User: What chemical problem does this site on carbonic anhydrase from Candidatus Kaiserbacteria pose for a nanobody?
Target: MSSHGTFCTVFDCMDGRTNDLVNAWCRTNFGVDHPDTITIAGCDGILISDAGERERAFKLARISAHHHGSKQAVVIGHSECAGHMVPNEQHKIDIEQATKLVAAPGIFEHVVGLFVDVRTGEIVEVCRI
Starting nanobody: QVQLVETGGGLVQAGGSLRLSCVASGGTSSIRTVGWFRQAPGKERDFVAGINLRYDRTYYQDSVKGRFTISRDNAKNTVYLQMNSLKPEDTAVYYCKALVGDVGSYSSAAVVWGRGTLVTVSS

Predicted structure:
């Protein structure tokens, strides 16, 4: 067993209300020890709309994949997001689009889109690629 | 530092109209998103409308879509909420919220709220 454990990659907002919930989800559902978090304020919206920020995030994701062996990733959108001020249902639409963009380069074997309701702590799987 | 001040609230009859203003001051060129939220007595603060100033995209809660319009005037550093066909259930304190700073570049970013403006819609 590696002394470093196993990893996945997390594309998440910098909003601290999501991080613990998402990390627990990753440990449970991917069976990994250590999620590597790439923070993007307004994550689901920015991944779709800002090619420069998307490519910067992919540079970090490649480090997670190549140096930590991450094979799985999650893409997060959440309620009450300051960087992407939209209704919850629009978040789910944008998460699906963002997940497709993250999956397209082939960095990861699987990419899952998740919506986090910060009021209730509920996580909804939006899509899986 | 960015500061937000809401104006334009007041008492209006059902079916009437109001225009709210969210006037920004300070380092306003760094504002990326602006949203309007409302809080009725005993309820949580709920999203109403949002605008992404970089990509000029607008979003609306379903209950206000078609009645409310969010817009901006960059020369006045102001974001507006035009509220038409007002109903008693629109009664609330309305707040504007902004995200300030460079997102994703790890420079300092801040969420700024205004103090709110009361809208009362009488039947």

Model: It mixes exposed nonpolar groups with charges of both signs, so a binder must bury the former without stranding the latter. Initially, the binder's framework F37 and F47 cover target M85, its E44 pairs with target R119, and CDR2 meets target S49 and D50. Numbering is sequential along each chain, not an antibody scheme. All structures and effects here are computed, not measured.

User: What do R54K in CDR2 and L99M, V103A and A109L in CDR3 do to binding?

Model: They strengthen predicted binding, and all four enter the incumbent, the best design so far. K54 preserves the salt bridge to target D50. Flexible M99 covers target G83 as well as A82, A103 gives up valine's contact with target A41, and L109 grazes target M14 and A41. Binder V111 also settles against target A82. Broader nonpolar coverage may explain the gain.

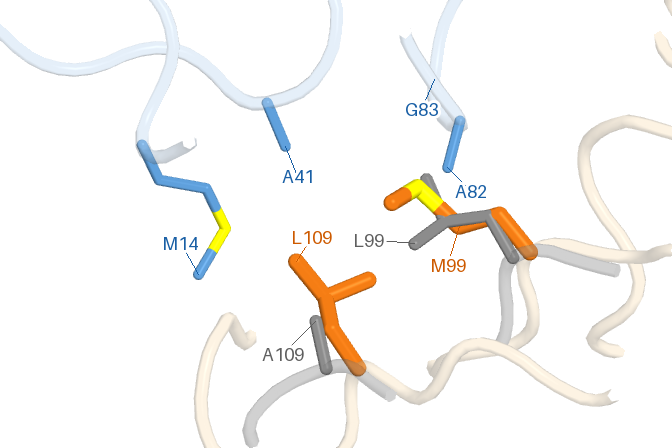
L99M and A109L near target M14, A41, A82 and G83, with old side chains gray, new ones orange and target residues blue. These views use one predicted model apiece and draw its polar contacts as dashes; the description keeps to bonds found in a majority of the models.

User: Do R32Y and V34S in CDR1, with Y59F in CDR2, improve affinity?

Model: No, predicted affinity drops. Y32 loses arginine's slight contact with target A41, while S34 still brushes target M85. F59 lacks the hydroxyl but keeps target V86 and Q90 and adds P87, so the contacts offer little explanation.

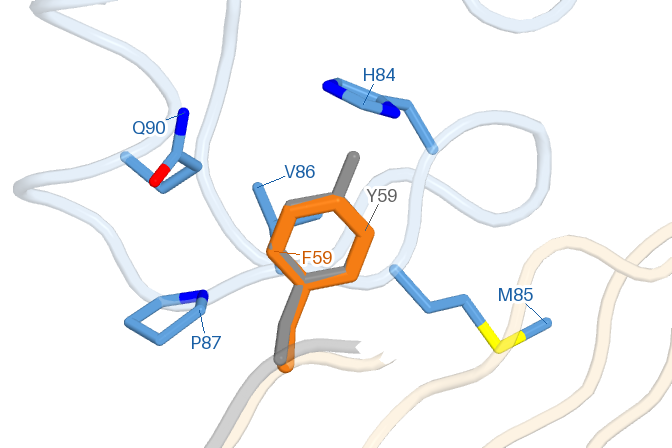
Y59F beside target V86, P87 and Q90.

User: Assess whether the R32M, V34L, Y59L variant gains or loses affinity.

Model: It is likely to lose a great deal, and no reliable complex is predicted. Leucine may be a poor substitute for the flat ring lying on target V86 and Q90, though the two CDR1 mutations could also be responsible.

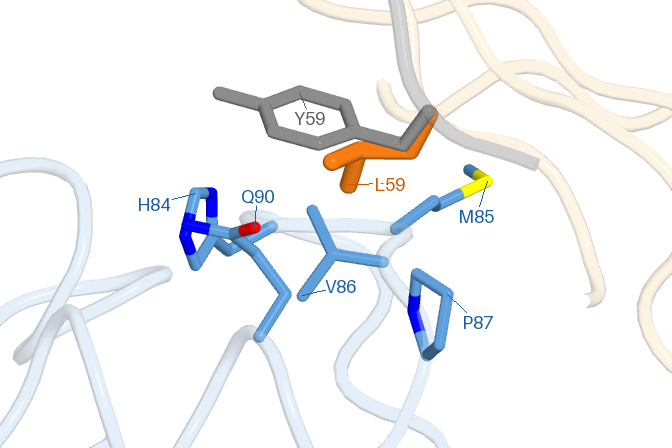
Y59L on the earlier pose, near target V86 and Q90.

User: Are G50L and Y55W in CDR2, with L109M, harmful or helpful?

Model: Very harmful in the prediction, which finds no dependable binding mode. Binder G50 lies close to target M85, where leucine may not fit. Tryptophan also replaces the tyrosine that hydrogen bonds to target S49's backbone, and methionine alters a light contact with target M14 and A41.

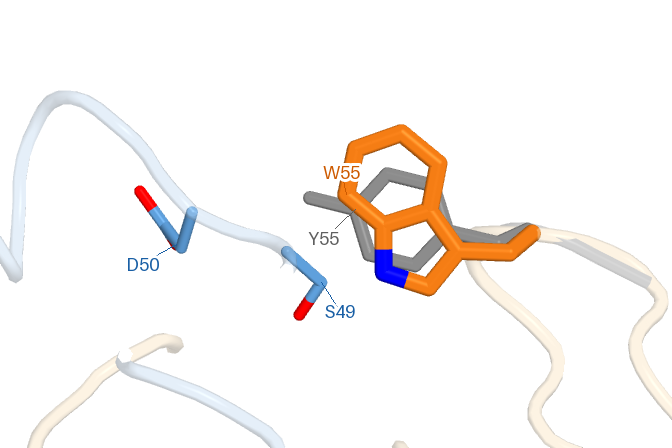
Y55W on the earlier pose, near target S49 and D50.

User: How do K54R, Y59H and the CDR3 mutation Y106F look for binding?

Model: Poor; modelled binding deteriorates. R54 still pairs with target D50, and H59 still meets target V86 and Q90. F106 loses tyrosine's faint contacts around target T39 and E53, so its hydroxyl may help position the ring.

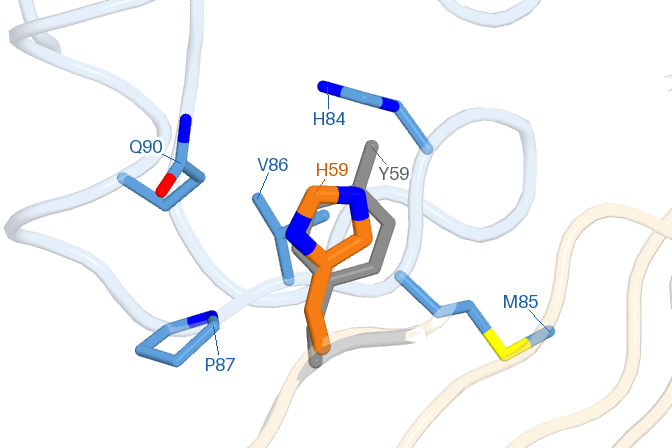
Y59H beside target V86 and Q90.

User: What do R32Q, K54R, Y55L and the CDR3 mutation V111I do?

Model: They weaken predicted binding. L55 rests on target S49 but has no hydroxyl for the backbone hydrogen bond, and Q32 leaves target A41. R54 and I111 keep their respective partners, target D50 and A82. The lost contacts may matter, but neither is tested alone.

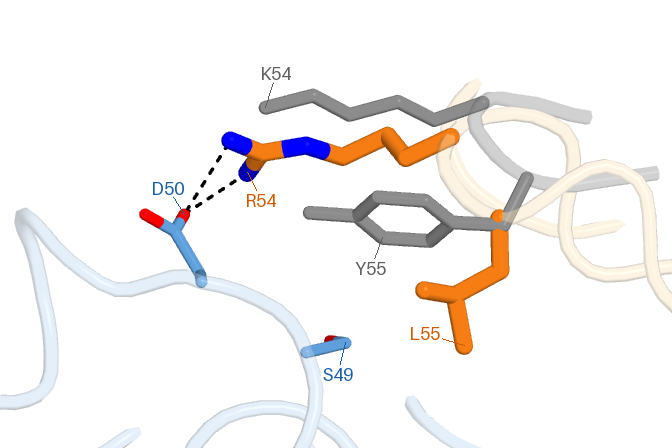
Y55L and K54R beside target S49 and D50.

User: Does combining V34L, Y55K, Y59L and Y106W improve affinity?

Model: No, predicted affinity falls sharply, leaving no trustworthy structure. Three binder tyrosines go at once, from near target S49, V86 and T39. The design also shares V34L and Y59L with an earlier large loss, which casts suspicion on that pair.

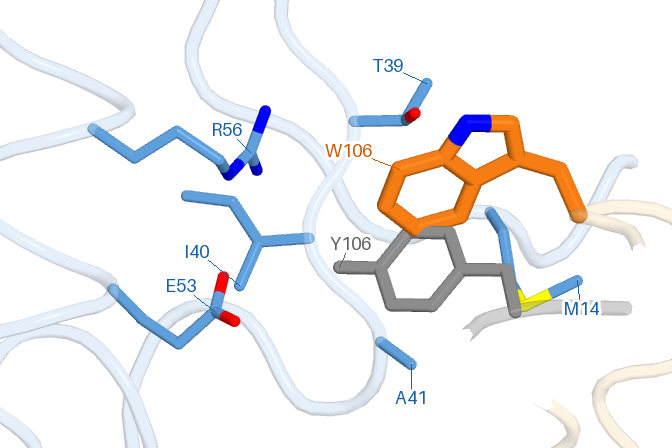
Y106W on the earlier pose, near target T39, I40, E53 and R56.

User: Assess R32F and Y55T with the CDR3 mutation A98Y.

Model: This design is likely to lose affinity. Short T55 only skims target S49 and forfeits the hydrogen bond, while F32 leaves target A41. Y98, despite its size, meets target M85 as lightly as alanine does. Binder Y106 gains packing on target E53, apparently without compensating.

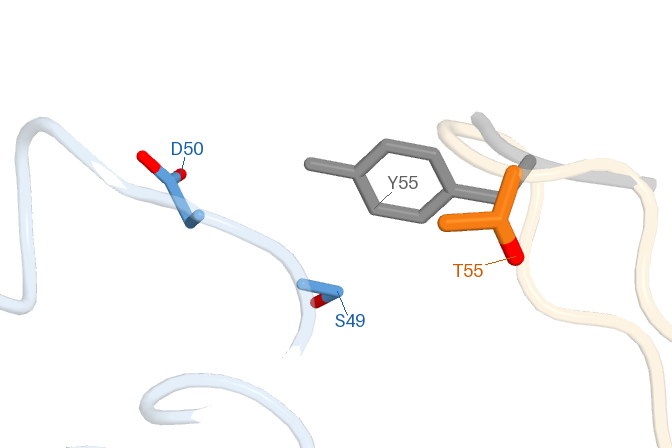
Y55T beside target S49 and D50.

User: Are T33Y and G35S in CDR1, with G104T and L109P in CDR3, harmful or helpful?

Model: Very harmful, by prediction, with no well-defined complex. Binder T33 hydrogen bonds to target A82's backbone and G35 borders target M85, so larger residues may crowd that loop. G104 has no regular partner to lose, but proline at 109 could distort CDR3.

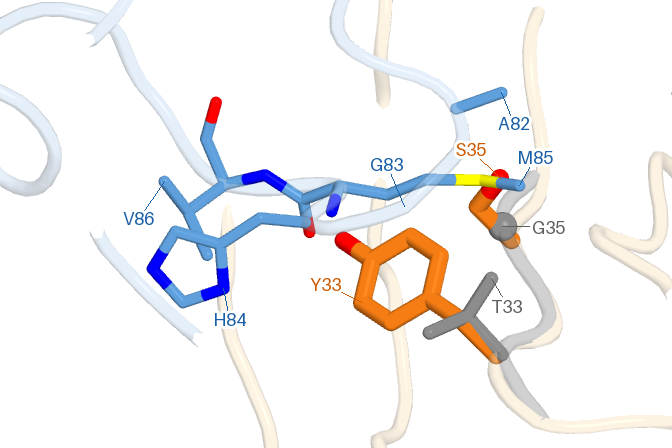
T33Y and G35S on the earlier pose, near target A82, G83 and M85.

User: How do G50A, Y55N and Y59W look?

Model: Very poor; predicted binding deteriorates until the nanobody cannot be placed reliably. These CDR2 mutations add a methyl near target M85, remove the ring on target S49 and enlarge the ring on target V86. Crowding is plausible but unproven.

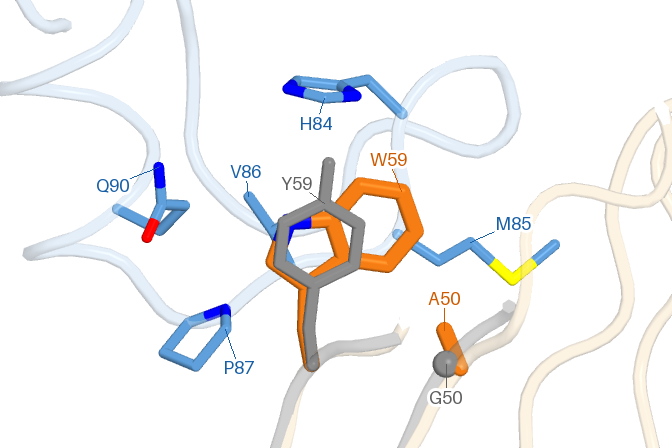
Y59W and G50A on the earlier pose, near target M85, V86 and Q90.

User: What do G35D, Y55I and L109M do to binding?

Model: They greatly weaken predicted binding, and no credible arrangement emerges. Aspartate puts a charge beside nonpolar target M85, where shedding water could be costly. Isoleucine also cannot reproduce tyrosine's hydrogen bond to target S49.

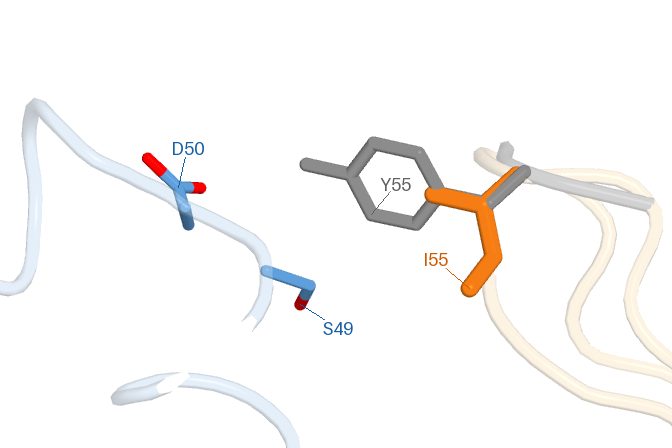
Y55I on the earlier pose, near target S49 and D50.

User: Do V34F, Y106L and L109F improve affinity?

Model: No, computed affinity drops. F109 packs more fully on target M14 and A41, and F34 remains marginal at target M85. L106, like phenylalanine before it, loses the tyrosine's contacts, which may outweigh the extra packing.

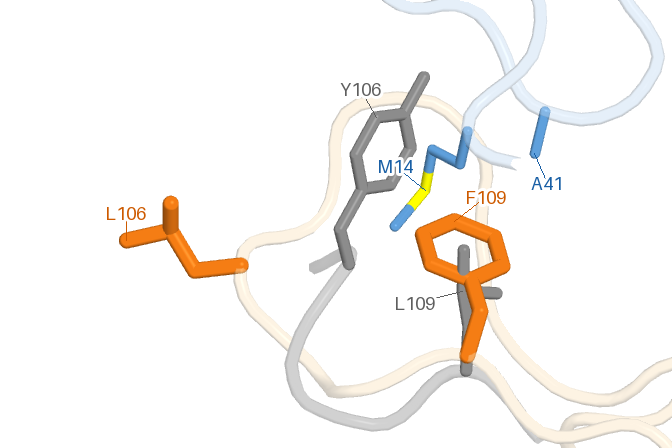
Y106L and L109F near target M14 and A41, with the old binder laid onto the new pose.

User: Assess the CDR3 mutations A98V, G104L and S108N.

Model: This design is likely to gain affinity, and all three join the incumbent. Where glycine makes no lasting contact, L104 lies against target I40, E53, R56 and A57. V98 still only brushes target M85, and N108 has no regular partner. Binder M99 reaches target A41, and binder D102 pairs with target R56, although near the like charge of E53. Hydrogen bonds from binder T33 to target A82 and binder R45 to target R119 disappear. Burying leucine between the target's strand and helix is the likeliest benefit, though it is not isolated.

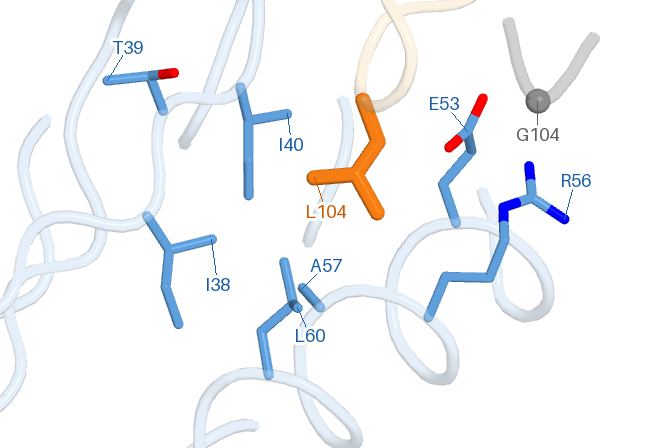
G104L among target I40, E53, R56 and A57, with the old binder laid onto the new pose.

User: Are R32K and the CDR3 mutations K97I and D102F harmful or helpful?

Model: Predicted to be very harmful, with no convincing complex. In the incumbent, R32 now bridges to target D50 and E53, K97 lies along target A82 and M85, and D102 pairs with target R56. Phenylalanine cannot form that last salt bridge, and branched isoleucine lacks lysine's reach; either might contribute.

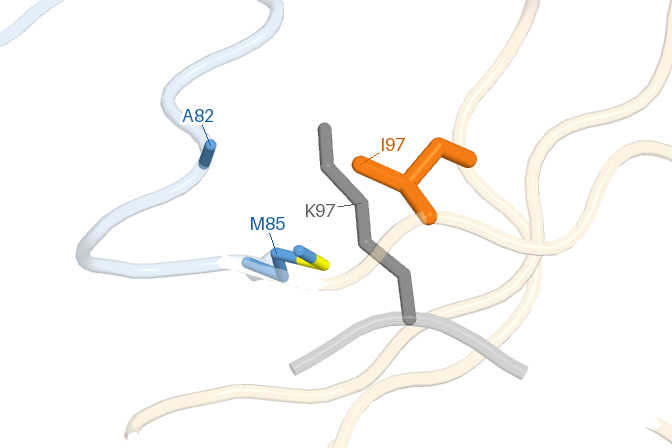
K97I near target A82 and M85.

User: How does T33V look with the CDR2 mutations Y55G and D56G?

Model: Promising: predicted binding improves, and the incumbent takes all three. V33 keeps threonine's packing on target G83, without a hydroxyl to satisfy. G55 gives up both contacts with target S49, and position 56 has no steady partner before or after. Instead, binder N52 hydrogen bonds to target S49, and K54 packs on target D50. The glycines may let CDR2 settle differently. Y55 is dispensable here, so earlier losses cannot simply be blamed on its removal.

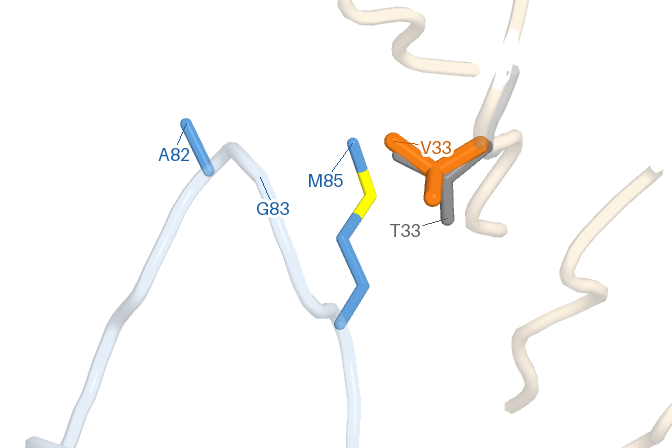
T33V beside target A82, G83 and M85.

User: What do A103V, L104G and Y106E do to binding?

Model: They greatly weaken predicted binding. In the incumbent, A103 packs on target A41 and I46 and shares a backbone hydrogen bond with A41. L104 covers target I40, R56 and A57, while Y106 packs on target M14 and T39 and hydrogen bonds to T39. All of this goes, and E106 approaches the like-charged target E53. Binder D102 also loses target R56, and K97 leaves target A82. V33 gains target M85, but the CDR3 tip appears to disengage.

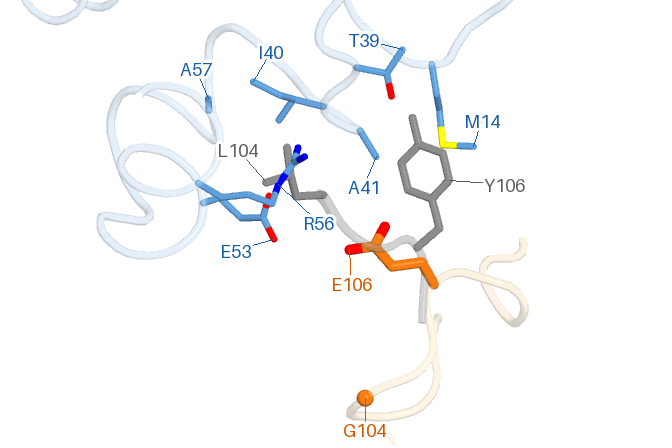
Y106E and L104G near target T39, I40, E53 and R56.

User: Do Y59R, M99W, L104V and L109F improve affinity?

Model: No, predicted affinity falls steeply, and the binder's placement becomes uncertain. Arginine replaces the ring on target H84, V86 and Q90, tryptophan may overfill the space by target A82 and G83, and valine may fall short of target A57. Phenylalanine at 109 is compatible with a modelled complex in an earlier design, making it a weaker suspect.

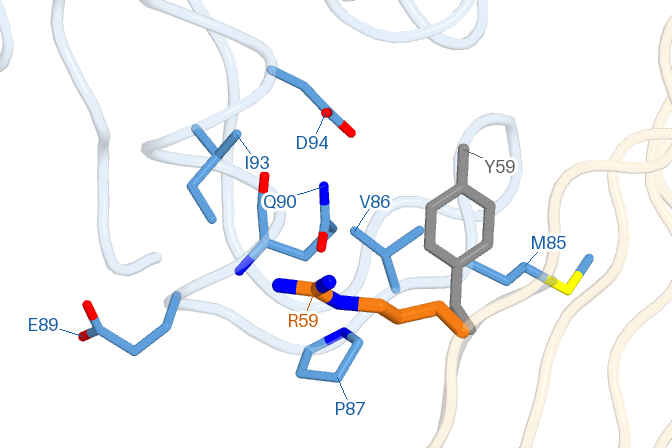
Y59R on the earlier pose, near target V86, P87 and Q90.

User: Assess G35Y, G50W, M99N and L104Y.

Model: This design is likely to lose much of its affinity, with no reliable structure predicted. Two large rings replace the binder glycines bordering target M85, inviting clashes. Asparagine brings polarity to target A41 and A82, and tyrosine may not fit leucine's niche by target I40.

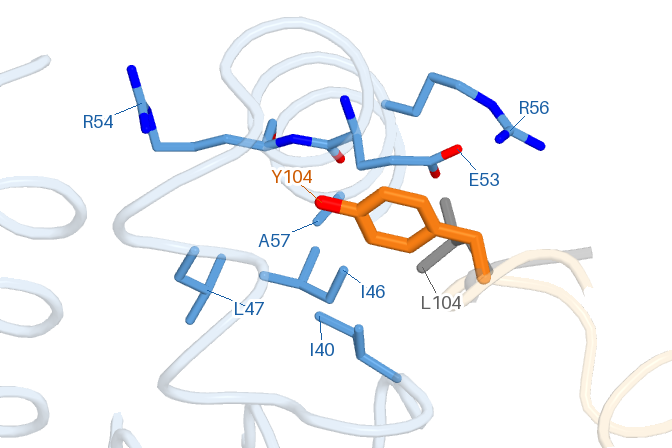
L104Y on the earlier pose, near target I40, E53, R56 and A57.

User: Which design is best overall?

Model: The incumbent carrying T33V, R54K, Y55G, D56G, A98V, L99M, V103A, G104L, S108N and A109L. Its predicted binding is far better than the starting nanobody's, and its interface is modelled with confidence.
Final sequence: QVQLVETGGGLVQAGGSLRLSCVASGGTSSIRVVGWFRQAPGKERDFVAGINLKGGRTYYQDSVKGRFTISRDNAKNTVYLQMNSLKPEDTAVYYCKVMVGDALSYSNLAVVWGRGTLVTVSS

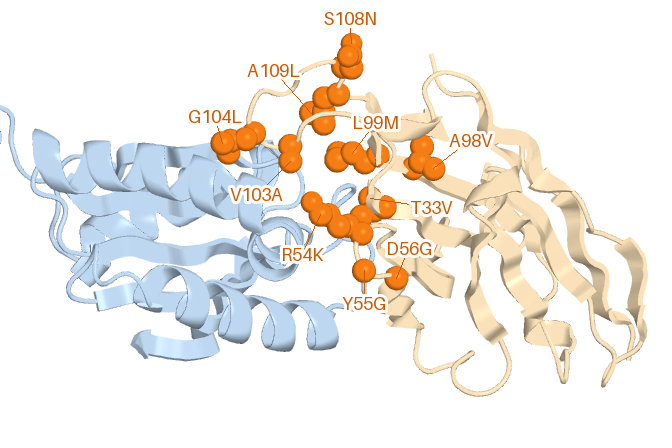
The final complex, with the target pale blue, the binder pale orange and side chains differing from the start as orange spheres.

User: What does this target want from a binder?

Model: The predictions favor a closely fitted CDR3: small A103 against target A41, aliphatic L104 by target I40 and A57, and Y106 offering a ring and hydroxyl to target T39. Nonpolar M99, L109 and V111 cover target M14, A41 and A82 between them. Binder F37, F47, Y59 and the long chain of K97 cover the target loop around M85 and V86, with V33 on target G83.

They also favor complementary polar partners: binder R32 with target E53, E44 with R119, K54 with D50, D102 with R56, and N52 with S49.

They disfavor enlarging binder G35 or G50, replacing Y59, or putting an acid at 106. Because every mutation comes with others, these preferences are inferences from combinations.